The target is a YbhB/YbcL family Raf kinase inhibitor-like protein from Duganella.

Target sequence: MKLTSDSFREHGPIPAAGSPQLSWSEAPAGTASLALVCMDADAPAGGGDVFHWCVADLPPALAAIAADAPEGELRQGRNDFGGIGYHAPSLAPGQTHHYIFRIYALDVARLELSDGFTGADLLNAIYGHIVDEAQLIGAYTRT

Starting minibinder sequence: GEFVRRAKRRNRKTQREFRRAYEKAKAAGDTEIARLYKRYMEMRKRLFRKELKAARRLDELEARQ

Predicted complex (target, then binder):
């Protein structure tokens, strides 16, 4: 699989607000759904993973998500900032963090997830069902 | 079992991709990019440990049937 964006390039600056545009291709035959996460790669050690975005049950025919994804159009879970959907970078001035967007191709059509599922819930639900994965990594510097 | 084997195969594939990007950045003298890929390999290793725990449980459940 490949994951790209019209909003940023690998290691390039991600948007200051709203979710970036994402495109993926080359999902294997037999893909029945996809899942997507965004994680802070520079989150403090010992604090666990920090999820900015978790999306379940993307249709296998879908190949992109538009920028500024609205809350109600995708099966989006709770981010680690207390909301549903995407949370933009929240950094102190002068800090730079890197954010990993990761797409998973799955052999199941629908995940057994409760409303308000977390990124950790999503990852636990997809283990054993992943047939391919790809990532795109961007940066954000708070000025 | 099969879930463990699949998890190991995906981890090796991703680790090879990150290592190639790391070596390419080192050869280009791009020390910041090289540090990022080293961090990505560490992050993927942490994720793999969680995947492996889940895969072992799934293999155990399948073996009981």
């Amino acid at each position: 699989m490949k994951l790209t964006s019209d909003s940023f390039r690998e290691h390039g600056p991600i948007p200051a607000a709203g979710s970036p545009q994402l495109s993926w291709s080359e999902a294997p035959a037999g893909t029945a759904s996809l899942a997507l996460v965004c994680m802070d790669a520079d989150a403090p050690a010992g604090g666990g993973d920090v999820f900015h975005w978790c999306v379940a049950d993307l249709p296998p025919a879908l190949a992109a998500i538009a920028a500024d994804a609205p809350e109600g159009e995708l099966r989006q879970g709770r981010n680690d900032f207390g909301g549903i959907g995407y949370h933009a970078p929240s950094l102190a001035p002068g800090q730079t963090h890197h954010y990993i967007f990761r797409i998973y191709a799955l052999d199941v059509a629908r995940l057994e997830l409760s409303d308000g599922f977390t990124g950790a819930d999503l990852l636990n639900a997809i283990y054993g069902h992943i047939v391919d994965e790809a990532q795109l990594i961007g940066a954000y510097t708070r000025t | 079992g099969e879930f463990v084997r699949r998890a190991k195969r995906r981890n090796r594939k991703t680790q090879r991709e990150f290592r190639r990007a790391y070596e390419k950045a080192k050869a280009a003298g791009d020390t910041e990019i090289a540090r990022l890929y080293k961090r990505y390999m560490e992050m993927r290793k942490r994720l793999f440990r969680k995947e492996l725990k889940a895969a072992r449980r799934l293999d155990e459940l399948e073996a009981r049937q």

All structures and outcomes here are computed predictions, unverified by measurement.

## Round 1: K50I

Q: K50, in the binder's second helix, forms a salt bridge with target D49 and rests against Y127. Does K50I reduce binding?

A: Yes, predicted binding falls, and the start remains the baseline. The variant cannot be placed reliably on the target, so blaming the lost charge is only a guess.

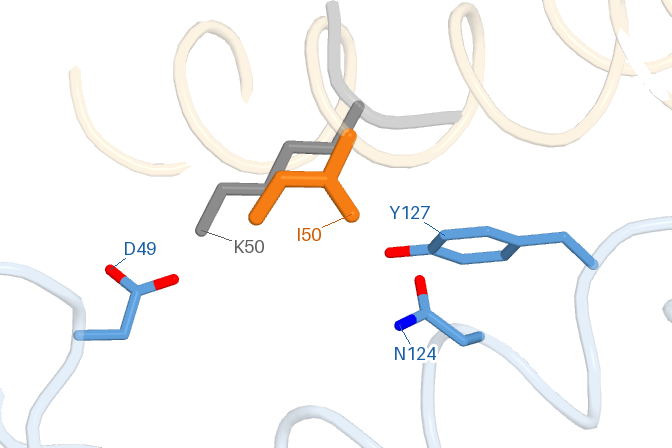
K50I beside target D49, N124 and Y127, with the old side chain gray, the new one orange and target residues blue. Here and below, any dashes link polar atoms that lie close in one sampled model; some don't hold up in repeat predictions, and the text doesn't count them.

## Round 2: R44Q

Q: R44, in helix 2, pairs with target E133 but lies near target R102. I'm worried R44Q might wreck binding. Should I be?

A: No, it is predicted to enhance it greatly, and this variant becomes the baseline. Q44 hydrogen-bonds to R102, and binder Y40 gains contact with target A41. Neutral glutamine probably turns repulsion between two positive charges into a useful interaction.

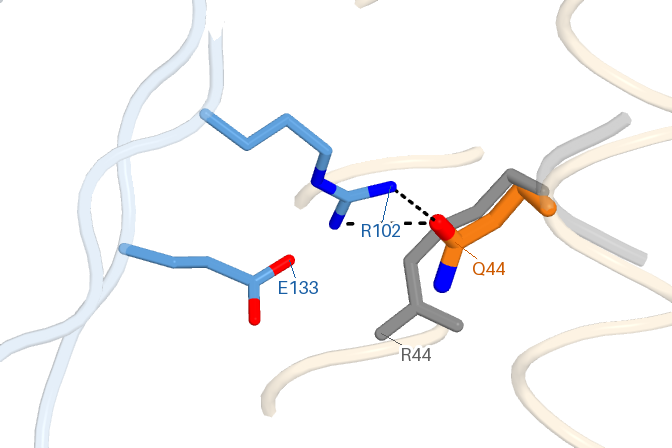
R44Q with target R102 and E133.

## Round 3: R39F

Q: R39, in helix 2, forms a salt bridge with target D42 and hydrogen-bonds to the target backbone at A41 and A43. Is R39F predicted to strengthen or weaken binding?

A: To weaken it sharply. Phenylalanine lies against A41 and D42 but cannot replace the polar bonds, which likely explains the loss.

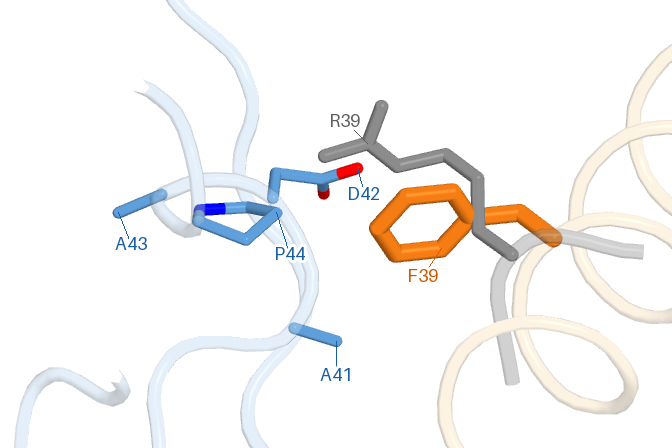
R39F with target A41, D42, A43 and P44.

## Round 4: L36S

Q: L36, in helix 2, leans on target H98. Does the L36S variant hold on more tightly?

A: Seemingly not; its predicted grip stays similar, and leucine is kept. Serine hydrogen-bonds to H98 and binder Y40 now touches that histidine, perhaps compensating for the smaller side chain.

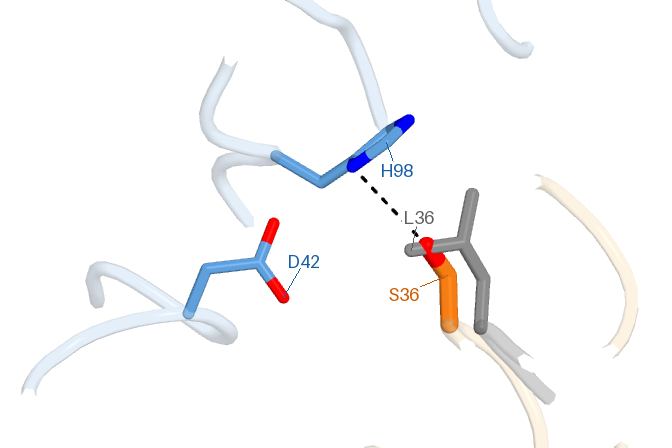
L36S with target D42 and H98.

## Round 5: F3R

Q: F3, in the binder's first helix, sits against G128 in a target loop. How would you describe the impact of F3R on binding?

A: Positive, the prediction says, and F3R joins the baseline. Arginine forms a salt bridge with target D107, and both it and binder R6 hydrogen-bond to the G128 backbone. A positive hydrogen-bond donor seems to suit this spot better than a nonpolar ring.

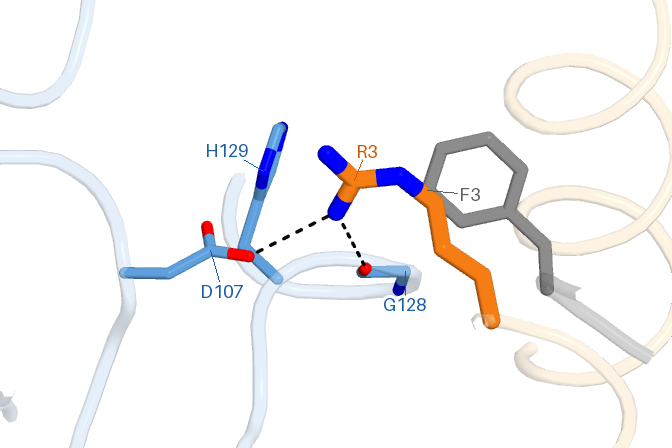
F3R with target D107, G128 and H129.

## Round 6: E51G

Q: E51, in helix 2, lies against target Y127. Does E51G reduce binding?

A: Yes, predicted binding drops steeply. Glycine only grazes target Y127 and G128, and binder Y40 loses contact with target I100. Removing the side chain probably costs packing, and glycine's flexibility may also destabilize the helix.

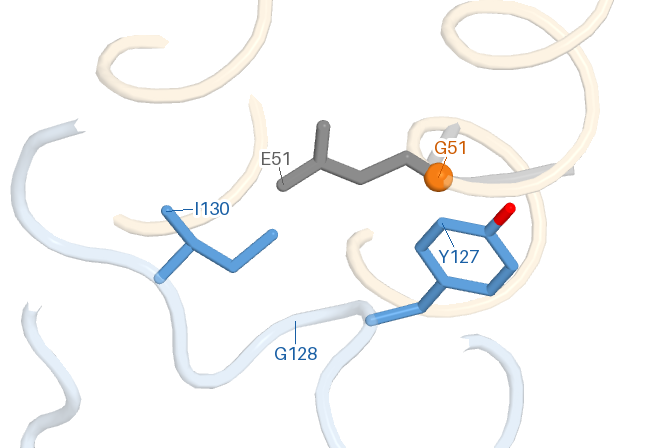
E51G with target Y127, G128 and I130.

## Round 7: R6N

Q: R6, in helix 1, pairs with target D107, touches V131 and hydrogen-bonds to the backbone of G128 and I130. Should I worry that R6N might wreck binding?

A: No, it seems to leave predicted binding alone, and R6 stays. Asparagine bonds to the V131 backbone, while binder R10 gains contacts with target I130 and D132, possibly offsetting the losses.

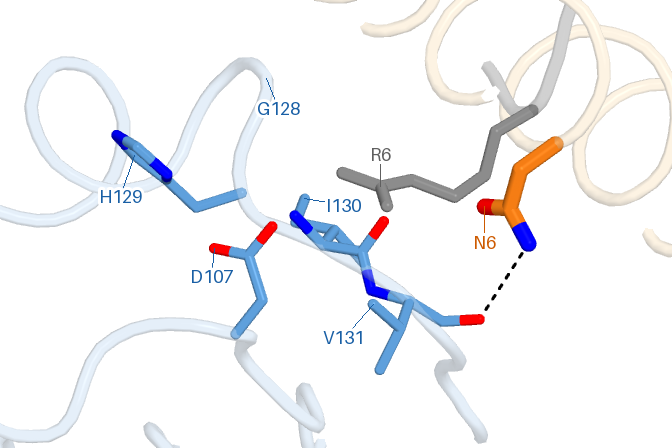
R6N with target D107, G128, I130 and V131.

## Round 8: M43R

Q: M43, in helix 2, touches I100 on a target strand. Is M43R predicted to strengthen or weaken binding?

A: Neither; predicted binding stays about the same, and methionine is kept. Arginine meets target M39 and forms a salt bridge with D49, but binder Y40 loses target A41 and I137. The gains and losses may cancel.

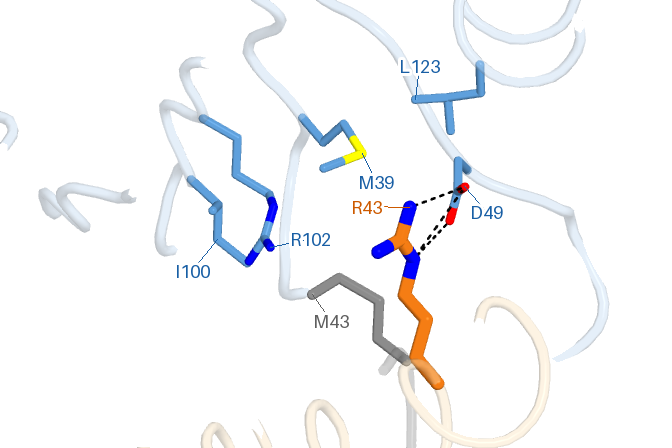
M43R with target M39, D49 and I100.

## Round 9: R3A

Q: Binder R3 pairs with target D107 and bonds to the G128 backbone. Does the R3A variant hold on more tightly?

A: Seemingly not; its modelled grip loosens greatly. Alanine makes no lasting contact, presumably because it is short and uncharged. Salt bridges gained by binder K13 and K50 do not appear to compensate.

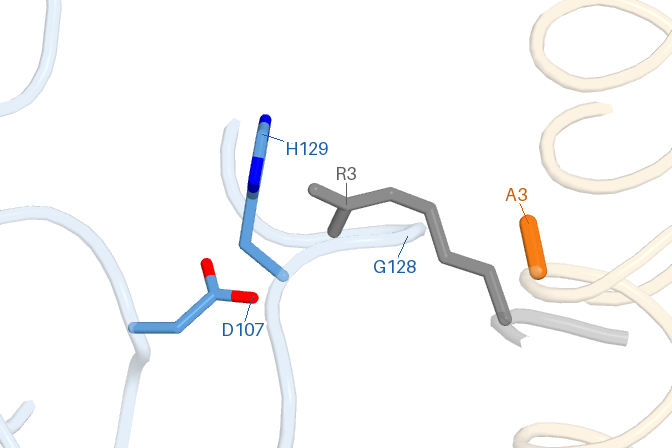
R3A with target D107, G128 and H129.

## Round 10: Y37L

Q: Y37, in helix 2, sits against target H11 and I137 and hydrogen-bonds to H11. How would you describe the impact of Y37L?

A: Negative, by prediction. Leucine finds no stable partner, and binder Q44 loses its bond to target R102. Tyrosine's reach and hydroxyl group probably both help here.

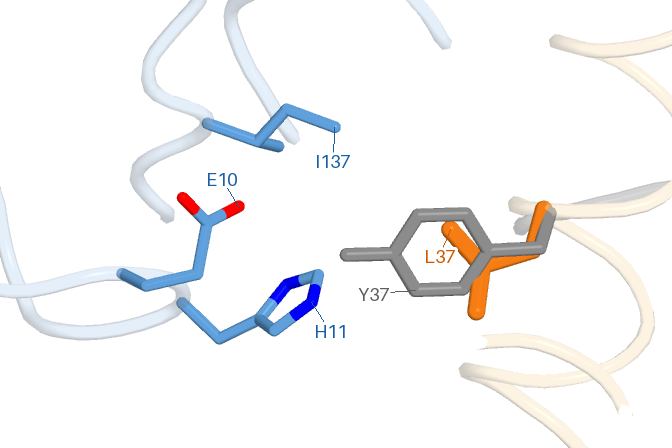
Y37L with target E10, H11 and I137.

## Round 11: R3E

Q: R3E reverses the charge of the binder residue that engages target D107 and G128. Does it reduce binding?

A: Yes, a large reduction is predicted. Glutamate only brushes G128, and acidic D107 likely repels it. Binder E51 also ends up near the similarly charged target E133.

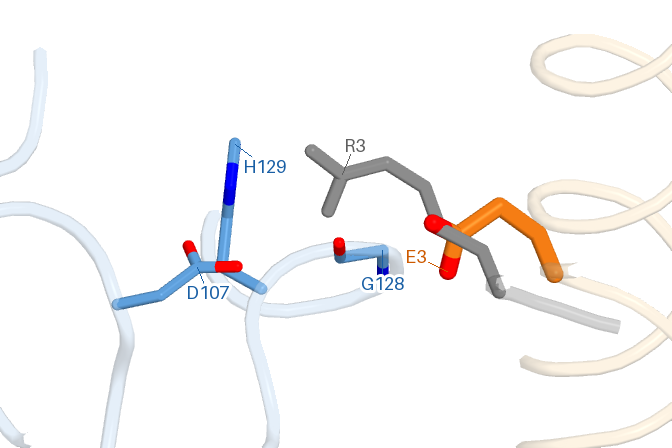
R3E with target D107, G128 and H129.

## Round 12: R3Y

Q: R3Y puts an aromatic ring where binder R3 bonds to target D107 and G128. I'm worried it might wreck binding. Should I be?

A: Yes, binding is predicted to worsen, though less than with alanine or glutamate. Tyrosine merely skims both residues, suggesting that bulk cannot stand in for positive charge.

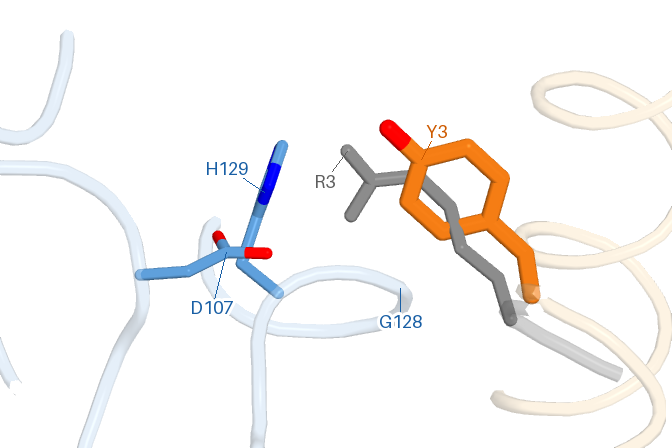
R3Y with target D107, G128 and H129.

## Round 13: K50R

Q: In the current baseline, binder K50 rests on target Y127. Is K50R predicted to strengthen or weaken binding?

A: To weaken it. Arginine keeps the charge and the Y127 contact, so the local contacts do not explain the result. Farther away, binder R6 loses its bond to target I130, and binder Y37 leaves target I137.

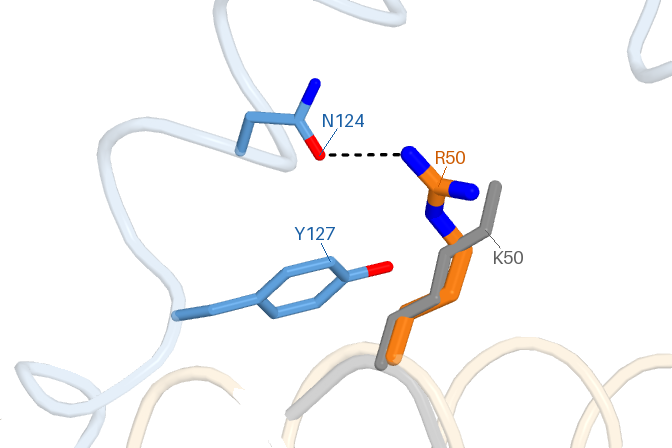
K50R with target N124 and Y127.

## Round 14: L36Q

Q: Binder L36 lies against target H98. Does the L36Q variant hold on more tightly?

A: Seemingly not; its predicted grip loosens. Glutamine touches H98 and hydrogen-bonds to it. The tolerated serine makes that bond too, so the cause may lie elsewhere: binder R6 and Y37 lose the same contacts as in the previous round.

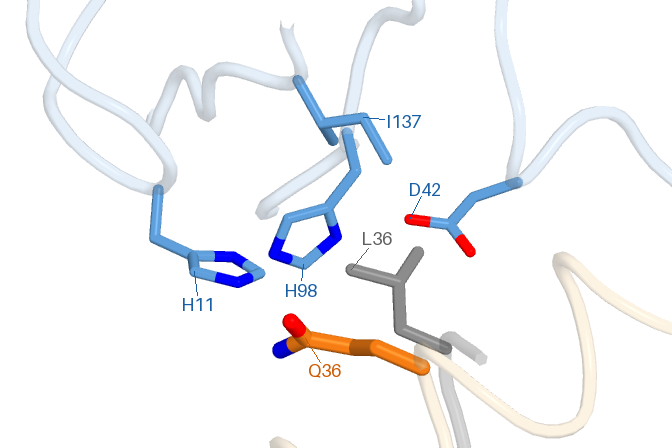
L36Q with target H11, D42, H98 and I137.

## Round 15: R10V

Q: R10, in helix 1, touches target I130 and forms a salt bridge with E133. How would you describe the impact of R10V?

A: Most likely positive: predicted binding improves, and R10V joins the baseline. Valine nestles against target D132 and E133, while binder K13 gains a salt bridge with D132 and a bond to the E133 backbone. The compact side chain may let the helix settle against this strand, although binder R3 loses its bond to target G128.

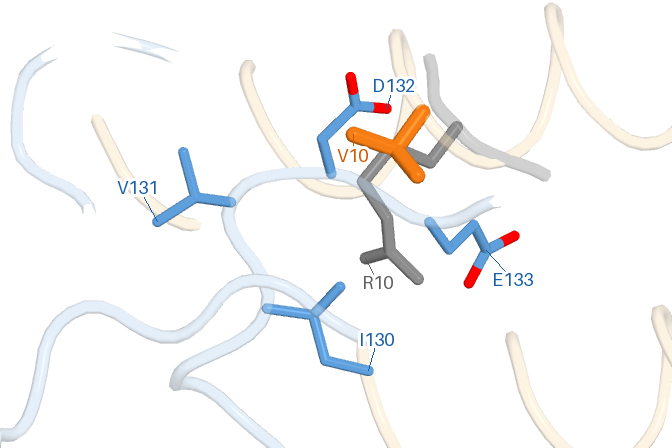
R10V with target I130, V131, D132 and E133.

## Round 16: R6G

Q: Binder R6 now pairs with target D107 and contacts G128, I130 and V131. Does R6G reduce binding?

A: No, predicted binding holds, though the mutation is not kept. Glycine has no lasting contact, but binder R3 regains its bond to G128 and may cover for the missing arginine.

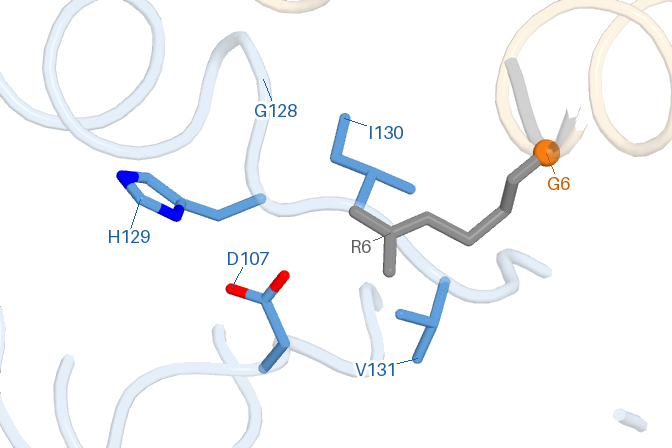
R6G with target D107, G128, I130 and V131.

## Round 17: R6M

Q: R6M removes the binder's charged group that bonds to target D107, G128 and I130. Should I fear for binding?

A: No, it is expected to stay similar, and the baseline stands. Methionine touches only target V131, and binder R3 again recovers its G128 bond. Despite its many contacts, R6 seems dispensable.

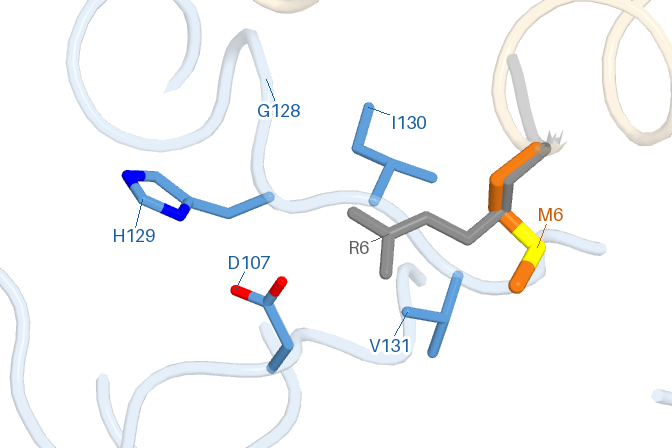
R6M with target D107, G128, I130 and V131.

## Round 18: R39Y

Q: Binder R39 pairs with target D42 and bonds to the A41 backbone. Is R39Y predicted to strengthen or weaken binding?

A: Neither; predicted binding is about level, and arginine stays. Tyrosine hydrogen-bonds to target D49 instead. Its hydroxyl, absent from phenylalanine, probably preserves a polar link to this acidic region.

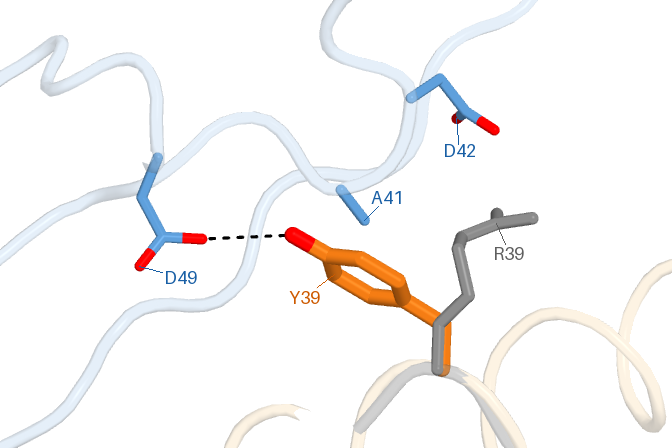
R39Y with target A41, D42 and D49.

## Round 19: L36Y

Q: Binder L36 touches just H98 on the target. Does the L36Y variant hold on more tightly?

A: Seemingly not; its computed grip stays similar, and leucine remains. Tyrosine keeps H98, reaches target A41 and D42, and hydrogen-bonds to D42. Why these extra contacts bring no gain is unclear.

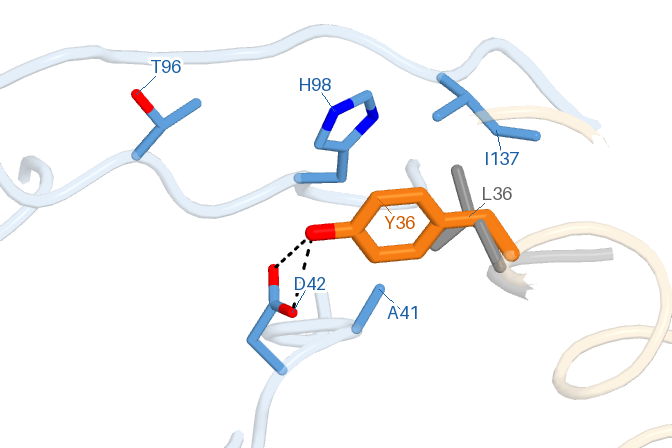
L36Y with target A41, D42 and H98.

## What the predictions favor

The best design is F3R+R10V+R44Q, predicted to bind far better than the start, with a confidently modelled interface.

Final sequence: GERVRRAKRVNRKTQREFRRAYEKAKAAGDTEIARLYKRYMEMQKRLFRKELKAARRLDELEARQ

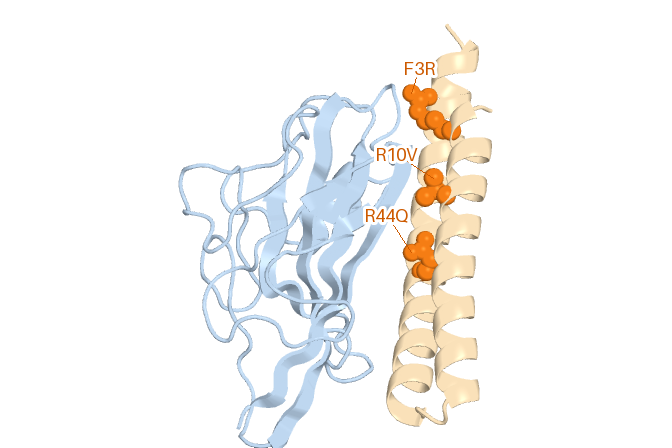
The final complex, with the target pale blue, the binder pale orange and the side chains of F3R+R10V+R44Q as orange spheres.

On binder helix 1, the predictions favor arginine at position 3, facing target D107, and compact valine at 10, against target D132 and E133. Position 6 accepts very different side chains, at least with R3 present.

On helix 2, they favor neutral glutamine at 44 beside target R102, tyrosine at 37 for target H11 and I137, and a long hydrogen-bond donor at 39 for target D42 or D49. Binder K50 and E51 are best kept against target Y127. Position 43 accepts methionine or arginine, and 36 accepts leucine, serine or tyrosine.

The predictions argue against arginine at binder position 44, a small, acidic or aromatic residue at 3, glutamine at 36, leucine at 37, phenylalanine at 39, isoleucine or arginine at 50, and glycine at 51. Matching the target's local charge and shape appears to matter more than adding contacts.